Interviewer: A lone tyrosine sits on a helix of this target, the only aromatic residue in a site full of charges. The protein is a RimJ/RimL family N-acetyltransferase from Actinomadura, possibly one domain of it, and the binder is a 68-residue minibinder.

Target: MIKNSSRRMRLVEMTPQAMSALAAGDTATASAEAGVPLTEHFVGDGLRALWRYRAGLRETAPDRPQGRVWAVVSEPEGVVVGHGGFQAPPDDEGTIEISYSVDPAARRQGWGKVIATELLHRAADEGARTVRASVAPDNTASLAVITALGFHRTGERWDEEDGRELVFERLAHP

Starting binder: GIVELYREVTIDYLEVRFAYKDQARYVEDNPKGETPRLRRLRAKNRRLRALHQRVAAVYKAYREATGQ

Predicted starting complex, target first:
């Protein structure tokens, strides 16, 4: 008999100070600031660019509404398994866009659904009416997660660098 | 060296790409047409993409020549 176990986790919000340290490649300082052991995956070139961009928004565009980003920490193990958050607060129509990423070492263990589920709860806490996710057509893992969570396709968008992305939405509250 | 340059150019490019994509999405959600900021970010993104592609090619040649 295969025993299923539920995954538990907590979100640790990334501060501008932690993100600035990550952008500089300083995992130790960022971990001390966040209070959790951030992984070397968090300072790969792509994520360093993300952290630099987000950390800089307070200084370069202080009036612009900013989203929130969390590190995702497994419980009780205390291992960072990914990150996720919101691109911005809910817009004038009450729509918020979520994104998440499971660290490579933690993939295929059910974390994607757990993280996306928690982001749905946090979206409702932010006052959103609608939650949006944009997923590349070949990202079968993310498509499976959002489909299982009741998202429905509402459209697509085109980007000259990333190509086609499928746009999915659902109500923040079922 | 080339390894450090490639990393720096990669991070600079990807940072501008985030900024460009976020501004483009903001304009989509707030349909006011293209703004001067979006135009400037698009141009910068295209220039950094071209630089990144050129440096990436040099980096690839370096890796092949050194067996890395």

How does the binder sit?

Designer: Its first helix crosses the target helix bearing that tyrosine, Tyr53, and both its helices approach the target's acidic Glu160, Glu161 and Asp162. The structures and every effect on binding are computed judgments of a modelled interface, not measurements. Each candidate is compared with the incumbent, the best design so far.

Interviewer: Take R46I, in the binder's second helix, where arginine forms a salt bridge with the target's Glu160.

Designer: Predicted binding is about level, so the substitution is set aside. Isoleucine makes no lasting contact, but the binder's Arg42 takes up the bridge, which probably compensates.

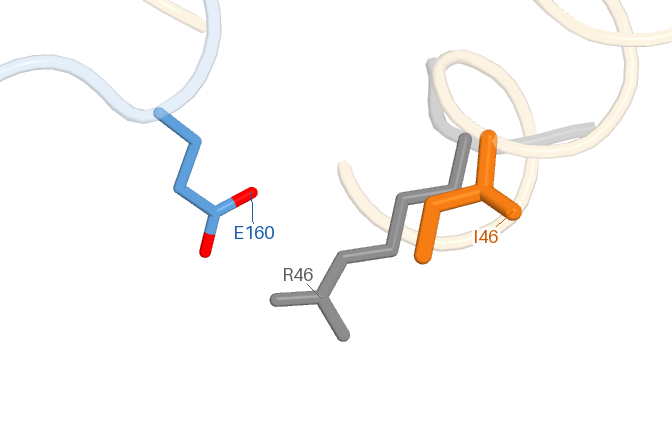
R46I beside the target's Glu160, with the old side chain gray, the new one orange and target residues blue. In every panel, a dashed line is a polar contact in that particular model; only those that persist from model to model count as bonds in the text.

Interviewer: And P31M? That loop proline has no regular contact with the target.

Designer: It is predicted to boost binding, and this candidate becomes the incumbent. Methionine makes no regular contact either. Elsewhere, the binder's Tyr20 and Asn45 settle against the target's Glu161, and its Lys21 against Asp162. A freer loop might help the helices seat, but that is an inference.

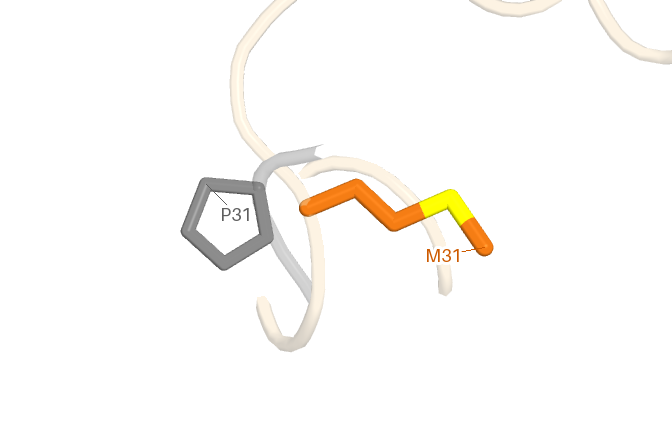
P31M, with no target residue near enough to draw.

Interviewer: What about E15K? This first-helix glutamate lies against the target's Arg52 and Tyr53 and pairs with the arginine.

Designer: That is a large predicted loss, and the binder can no longer be placed reliably. Lysine presumably brings repulsion where opposite charges had attracted.

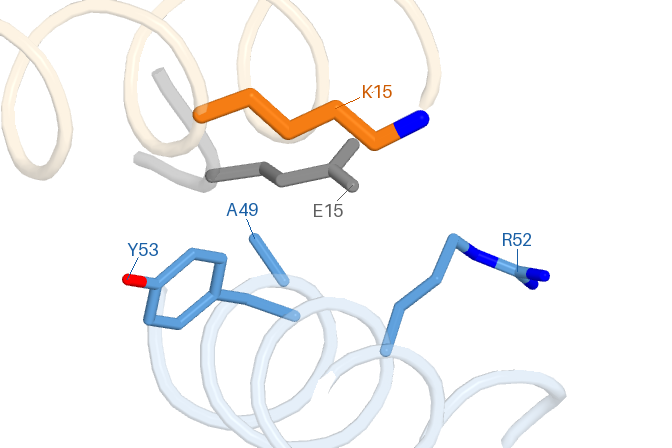
E15K with the target's Ala49, Arg52 and Tyr53.

Interviewer: Next door is L14Y. The leucine only grazes the target's Asp45, Gly46 and Ala49.

Designer: The substitution is predicted to diminish binding sharply. Tyrosine rests on the target's Gly46, and the binder's Lys21 gains a bridge to Asp159, but the packing that arrived with Met31 disappears. A ring so close to the target helix may shift the binder.

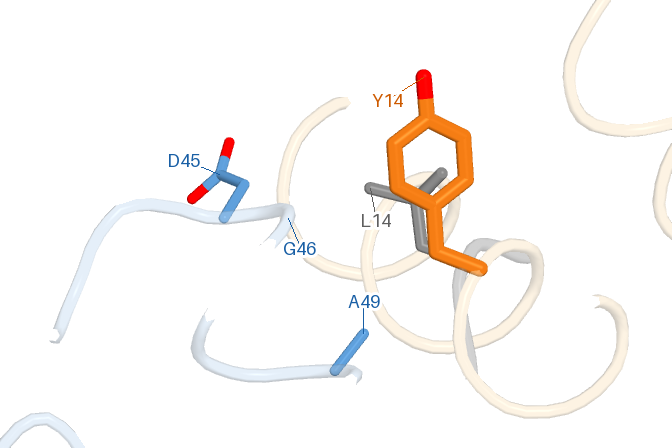
L14Y with the target's Asp45, Gly46 and Ala49.

Interviewer: How does Y13R fare? This first-helix tyrosine leans on the target's Glu161 and hydrogen-bonds to it.

Designer: It brings a heavy predicted loss, with no dependable binding arrangement. Arginine would seem to suit a glutamate, so the ring's shape and the placement of its hydroxyl may matter more than charge.

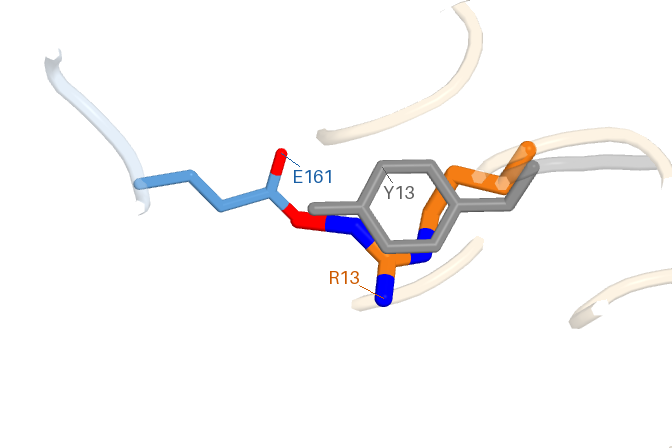
Y13R beside the target's Glu161.

Interviewer: Back in the loop, M31A replaces a methionine that stays clear of the target.

Designer: The prediction hardly moves, and Met31 stays. Alanine also makes no lasting contact. That suggests the earlier gain owes more to removing proline than to adding methionine.

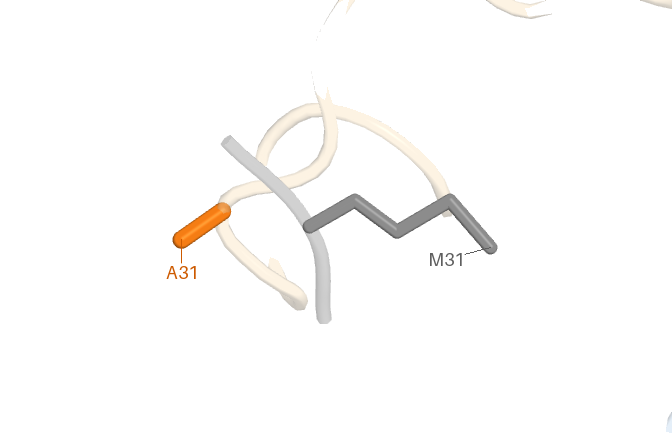
M31A, with no target residue within drawing range.

Interviewer: What happens with D12N, where a first-helix aspartate forms a salt bridge with the target's Arg52?

Designer: Binding is predicted to hold steady, so the incumbent stands. Asparagine hydrogen-bonds to the same arginine. A neutral partner seems enough, perhaps because the binder's Glu15 already supplies a countercharge.

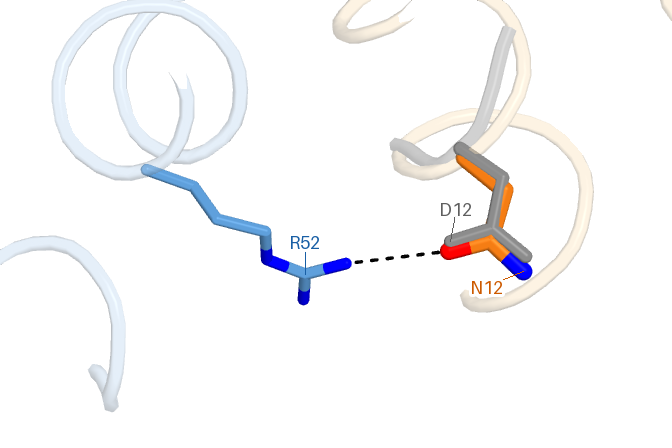
D12N beside the target's Arg52.

Interviewer: Then R17K, also in the first helix. The arginine bridges to the target's Glu161 and Asp162, and also meets Glu161 through packing and a backbone hydrogen bond.

Designer: There is no clear predicted change, and Arg17 is retained. Lysine keeps the Glu161 packing and the Asp162 bridge, while the binder's Lys21 picks up the target's Asp159. Either long, positive side chain appears to suit this acidic patch.

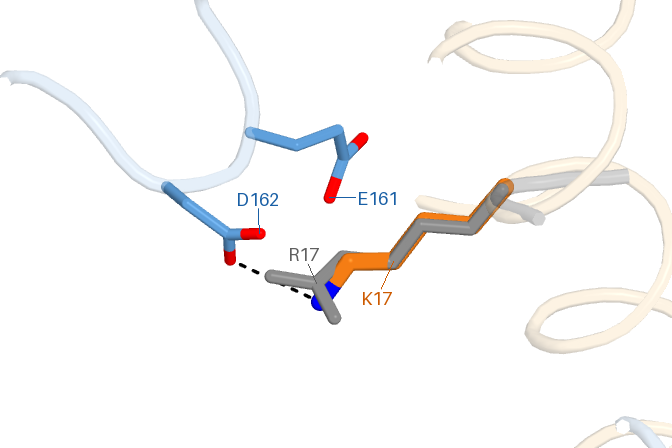
R17K with the target's Glu161 and Asp162.

Interviewer: Consider I11D. This first-helix isoleucine nestles against the target's Asp45, Arg48 and Ala49.

Designer: The result is a steep predicted loss. Aspartate only brushes the target's Ala49 and Arg52, and the binder's Asp12 loses its bridge to Arg52. Despite the surrounding charges, this spot seems to need nonpolar bulk.

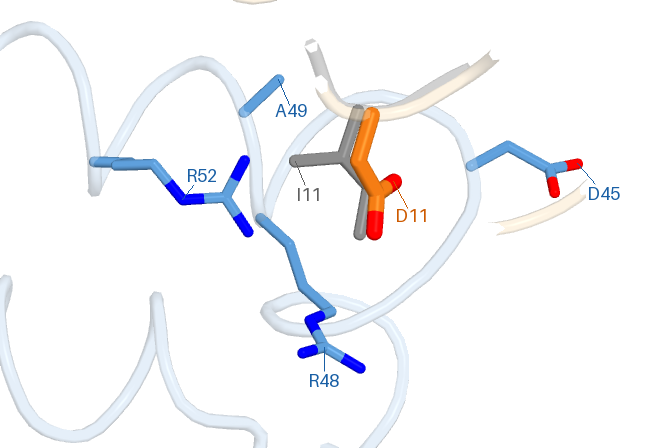
I11D with the target's Asp45, Arg48, Ala49 and Arg52.

Interviewer: And L14W, at the leucine that skims the target's Asp45, Gly46 and Ala49?

Designer: Tryptophan is predicted to diminish binding. Like tyrosine, it sits against the target's Gly46, and the binder's Arg37 gains a hydrogen bond to the backbone of Thr60. Both rings seem to fit worse than leucine, though the larger costs less, so size alone cannot be the reason.

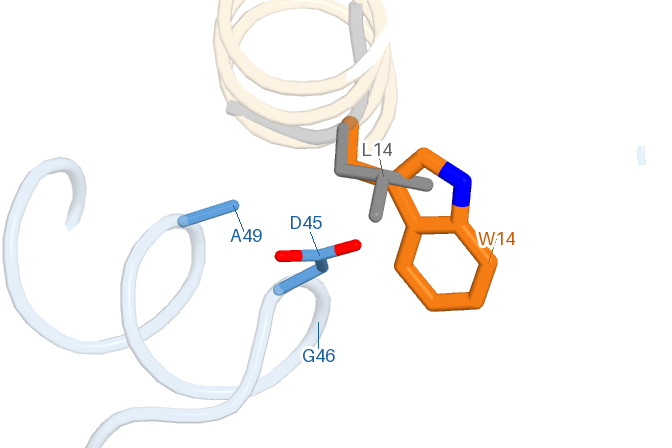
L14W with the target's Asp45, Gly46 and Ala49.

Interviewer: D29G changes the end of the first helix, where aspartate pairs with the target's Arg132.

Designer: It is neutral in the predictions and is not carried forward. Glycine just skims the target's Asp91. The bridge goes, along with some packing on the acidic patch, so this peripheral pairing appears dispensable.

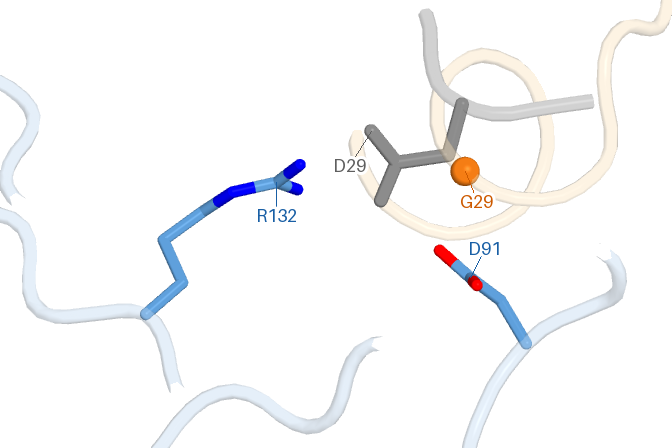
D29G with the target's Asp91 and Arg132.

Interviewer: What of K21N? This first-helix lysine lies along the target's Asp162 and forms a salt bridge with it.

Designer: That one is a predicted loss. Asparagine still hydrogen-bonds to Asp162, but the packing and charge pairing are gone. Length and positive charge probably both help, though this substitution cannot separate them.

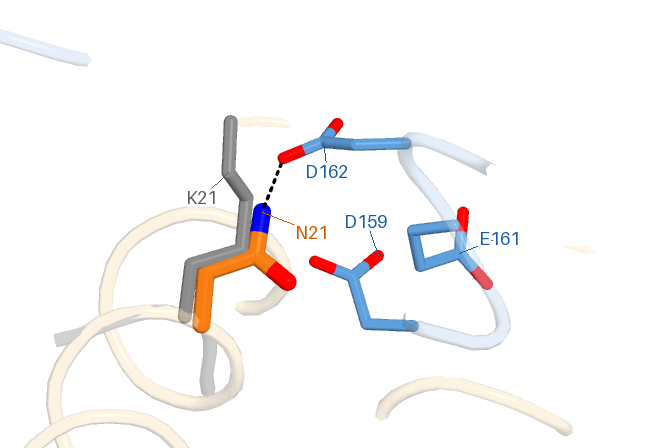
K21N with the target's Asp159, Glu161 and Asp162.

Interviewer: Two positions along is Q23E, where glutamine hydrogen-bonds to Arg64 in a target loop.

Designer: A predicted gain makes this the new incumbent, carrying Met31 and Glu23. The hydrogen bond becomes a salt bridge with Arg64. Glutamate has nearly the same shape as glutamine, so the added charge is the likely cause.

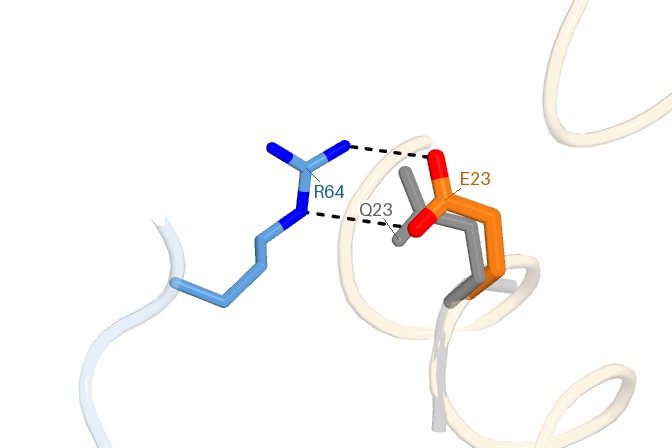
Q23E beside the target's Arg64.

Interviewer: How about E15D, at the glutamate that touches the target's Tyr53 and bridges to Arg52?

Designer: It is predicted to diminish binding greatly. Aspartate keeps the bridge but loses Tyr53, and the binder's Ile11 leaves its three target partners. New contacts from the binder's Leu14 and Asp22 do not make up for that. The shorter side chain may pull the helix out of position, so this site seems to need reach as well as negative charge.

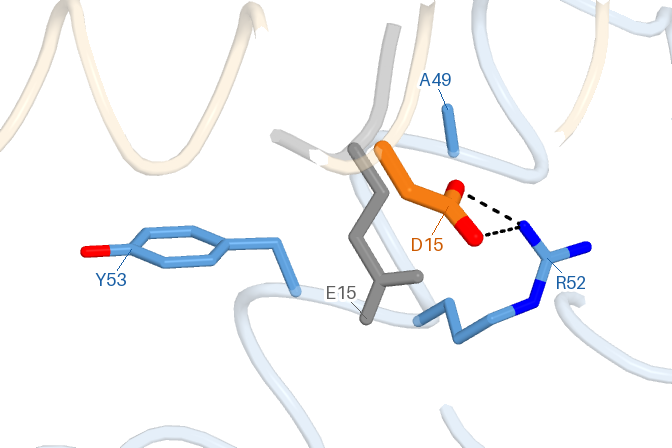
E15D with the target's Ala49, Arg52 and Tyr53.

Interviewer: A19P changes a first-helix alanine that rests against the target's Tyr53.

Designer: The predicted loss is large, and no trustworthy placement emerges. Proline cannot donate a backbone hydrogen bond, so it probably disrupts the helix that carries most of the interface.

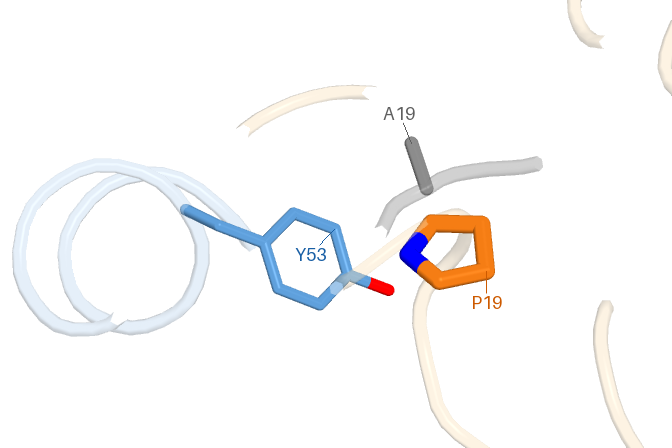
A19P laid onto the earlier design's pose, beside the target's Tyr53.

Interviewer: And its neighbor, with Y20H? That tyrosine covers the target's Glu160 and Glu161.

Designer: Predicted binding is much the same, and Tyr20 remains. Histidine holds only Glu160, and the binder's Asn45 and Arg46 lose some packing. Its Lys21 gains contacts with the target's Asp159 and Glu165, which may even things out.

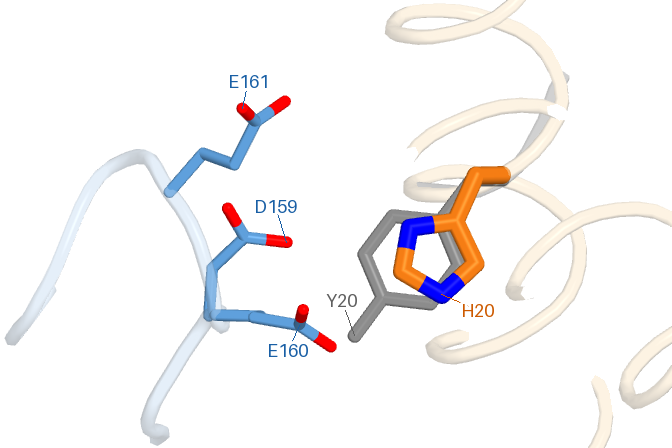
Y20H with the target's Asp159, Glu160 and Glu161.

Interviewer: What does F18A do? This first-helix phenylalanine sits against the target's Ala49, Leu50 and Tyr53.

Designer: It is predicted to diminish binding. Alanine reaches only Tyr53, although the binder's Glu15 now touches Ala49. The ring likely contributes by covering this nonpolar patch.

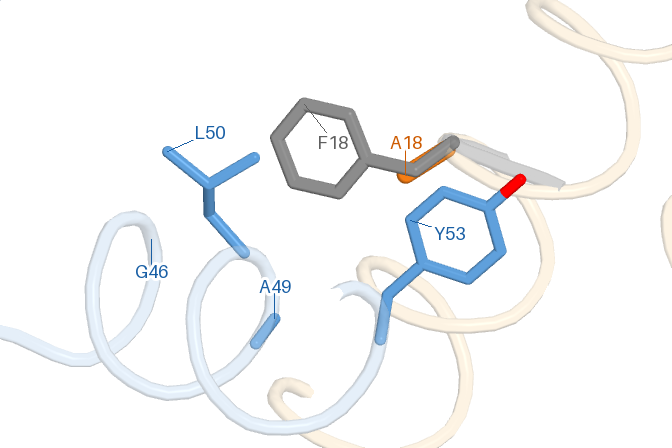
F18A with the target's Gly46, Ala49, Leu50 and Tyr53.

Interviewer: And I11A, at the isoleucine lying against the target's Asp45, Arg48 and Ala49?

Designer: A predicted loss follows, milder than with aspartate. Alanine makes only glancing contact with the target's Ala49 and Arg52, while the binder's Lys21 adds a contact with Glu161. Losing the bulk seems costly in itself, and an acid here adds to the cost.

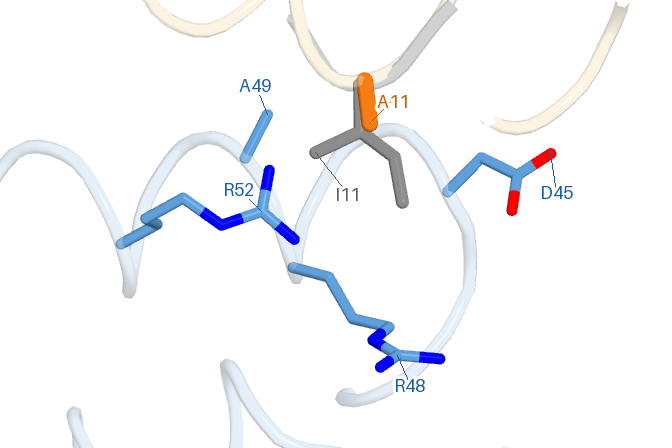
I11A with the target's Asp45, Arg48, Ala49 and Arg52.

Interviewer: Which design comes out best overall?

Designer: The one carrying P31M and Q23E. Its interface is modelled with confidence, and it shows a large predicted gain over the start.

Final binder: GIVELYREVTIDYLEVRFAYKDEARYVEDNMKGETPRLRRLRAKNRRLRALHQRVAAVYKAYREATGQ

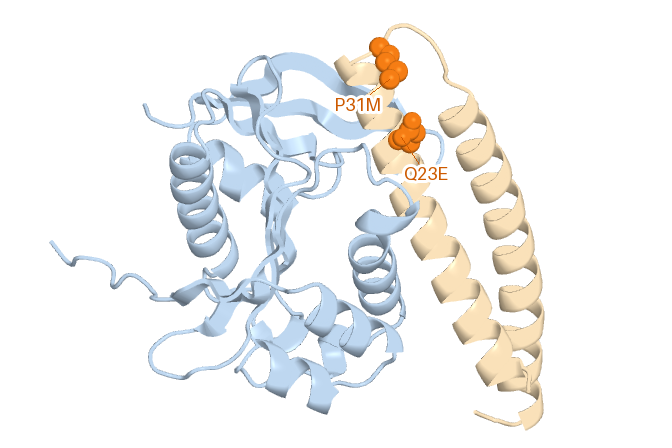
The final complex, target pale blue and binder pale orange, with the side chains that differ from the start as orange spheres.

Interviewer: So what does this target want from a binder?

Designer: The predictions favor an unbroken first helix with nonpolar bulk at Ile11 and Phe18, covering the target helix around Ala49. They favor full-length glutamate at binder position 15, reaching the target's Arg52 and Tyr53, and another at 23 for Arg64. Facing the target's Glu161 and Asp162, they favor the binder's Tyr13 and long positive side chains at 17 and 21. Binder positions 12, 20, 29 and 46 tolerate the substitutions tried.

They disfavor trimming Ile11, Phe18 or Lys21, shortening Glu15 or reversing its charge, and putting arginine at 13 or large rings at 14. Proline is best avoided at 19, within the helix, and probably at 31 in the loop too.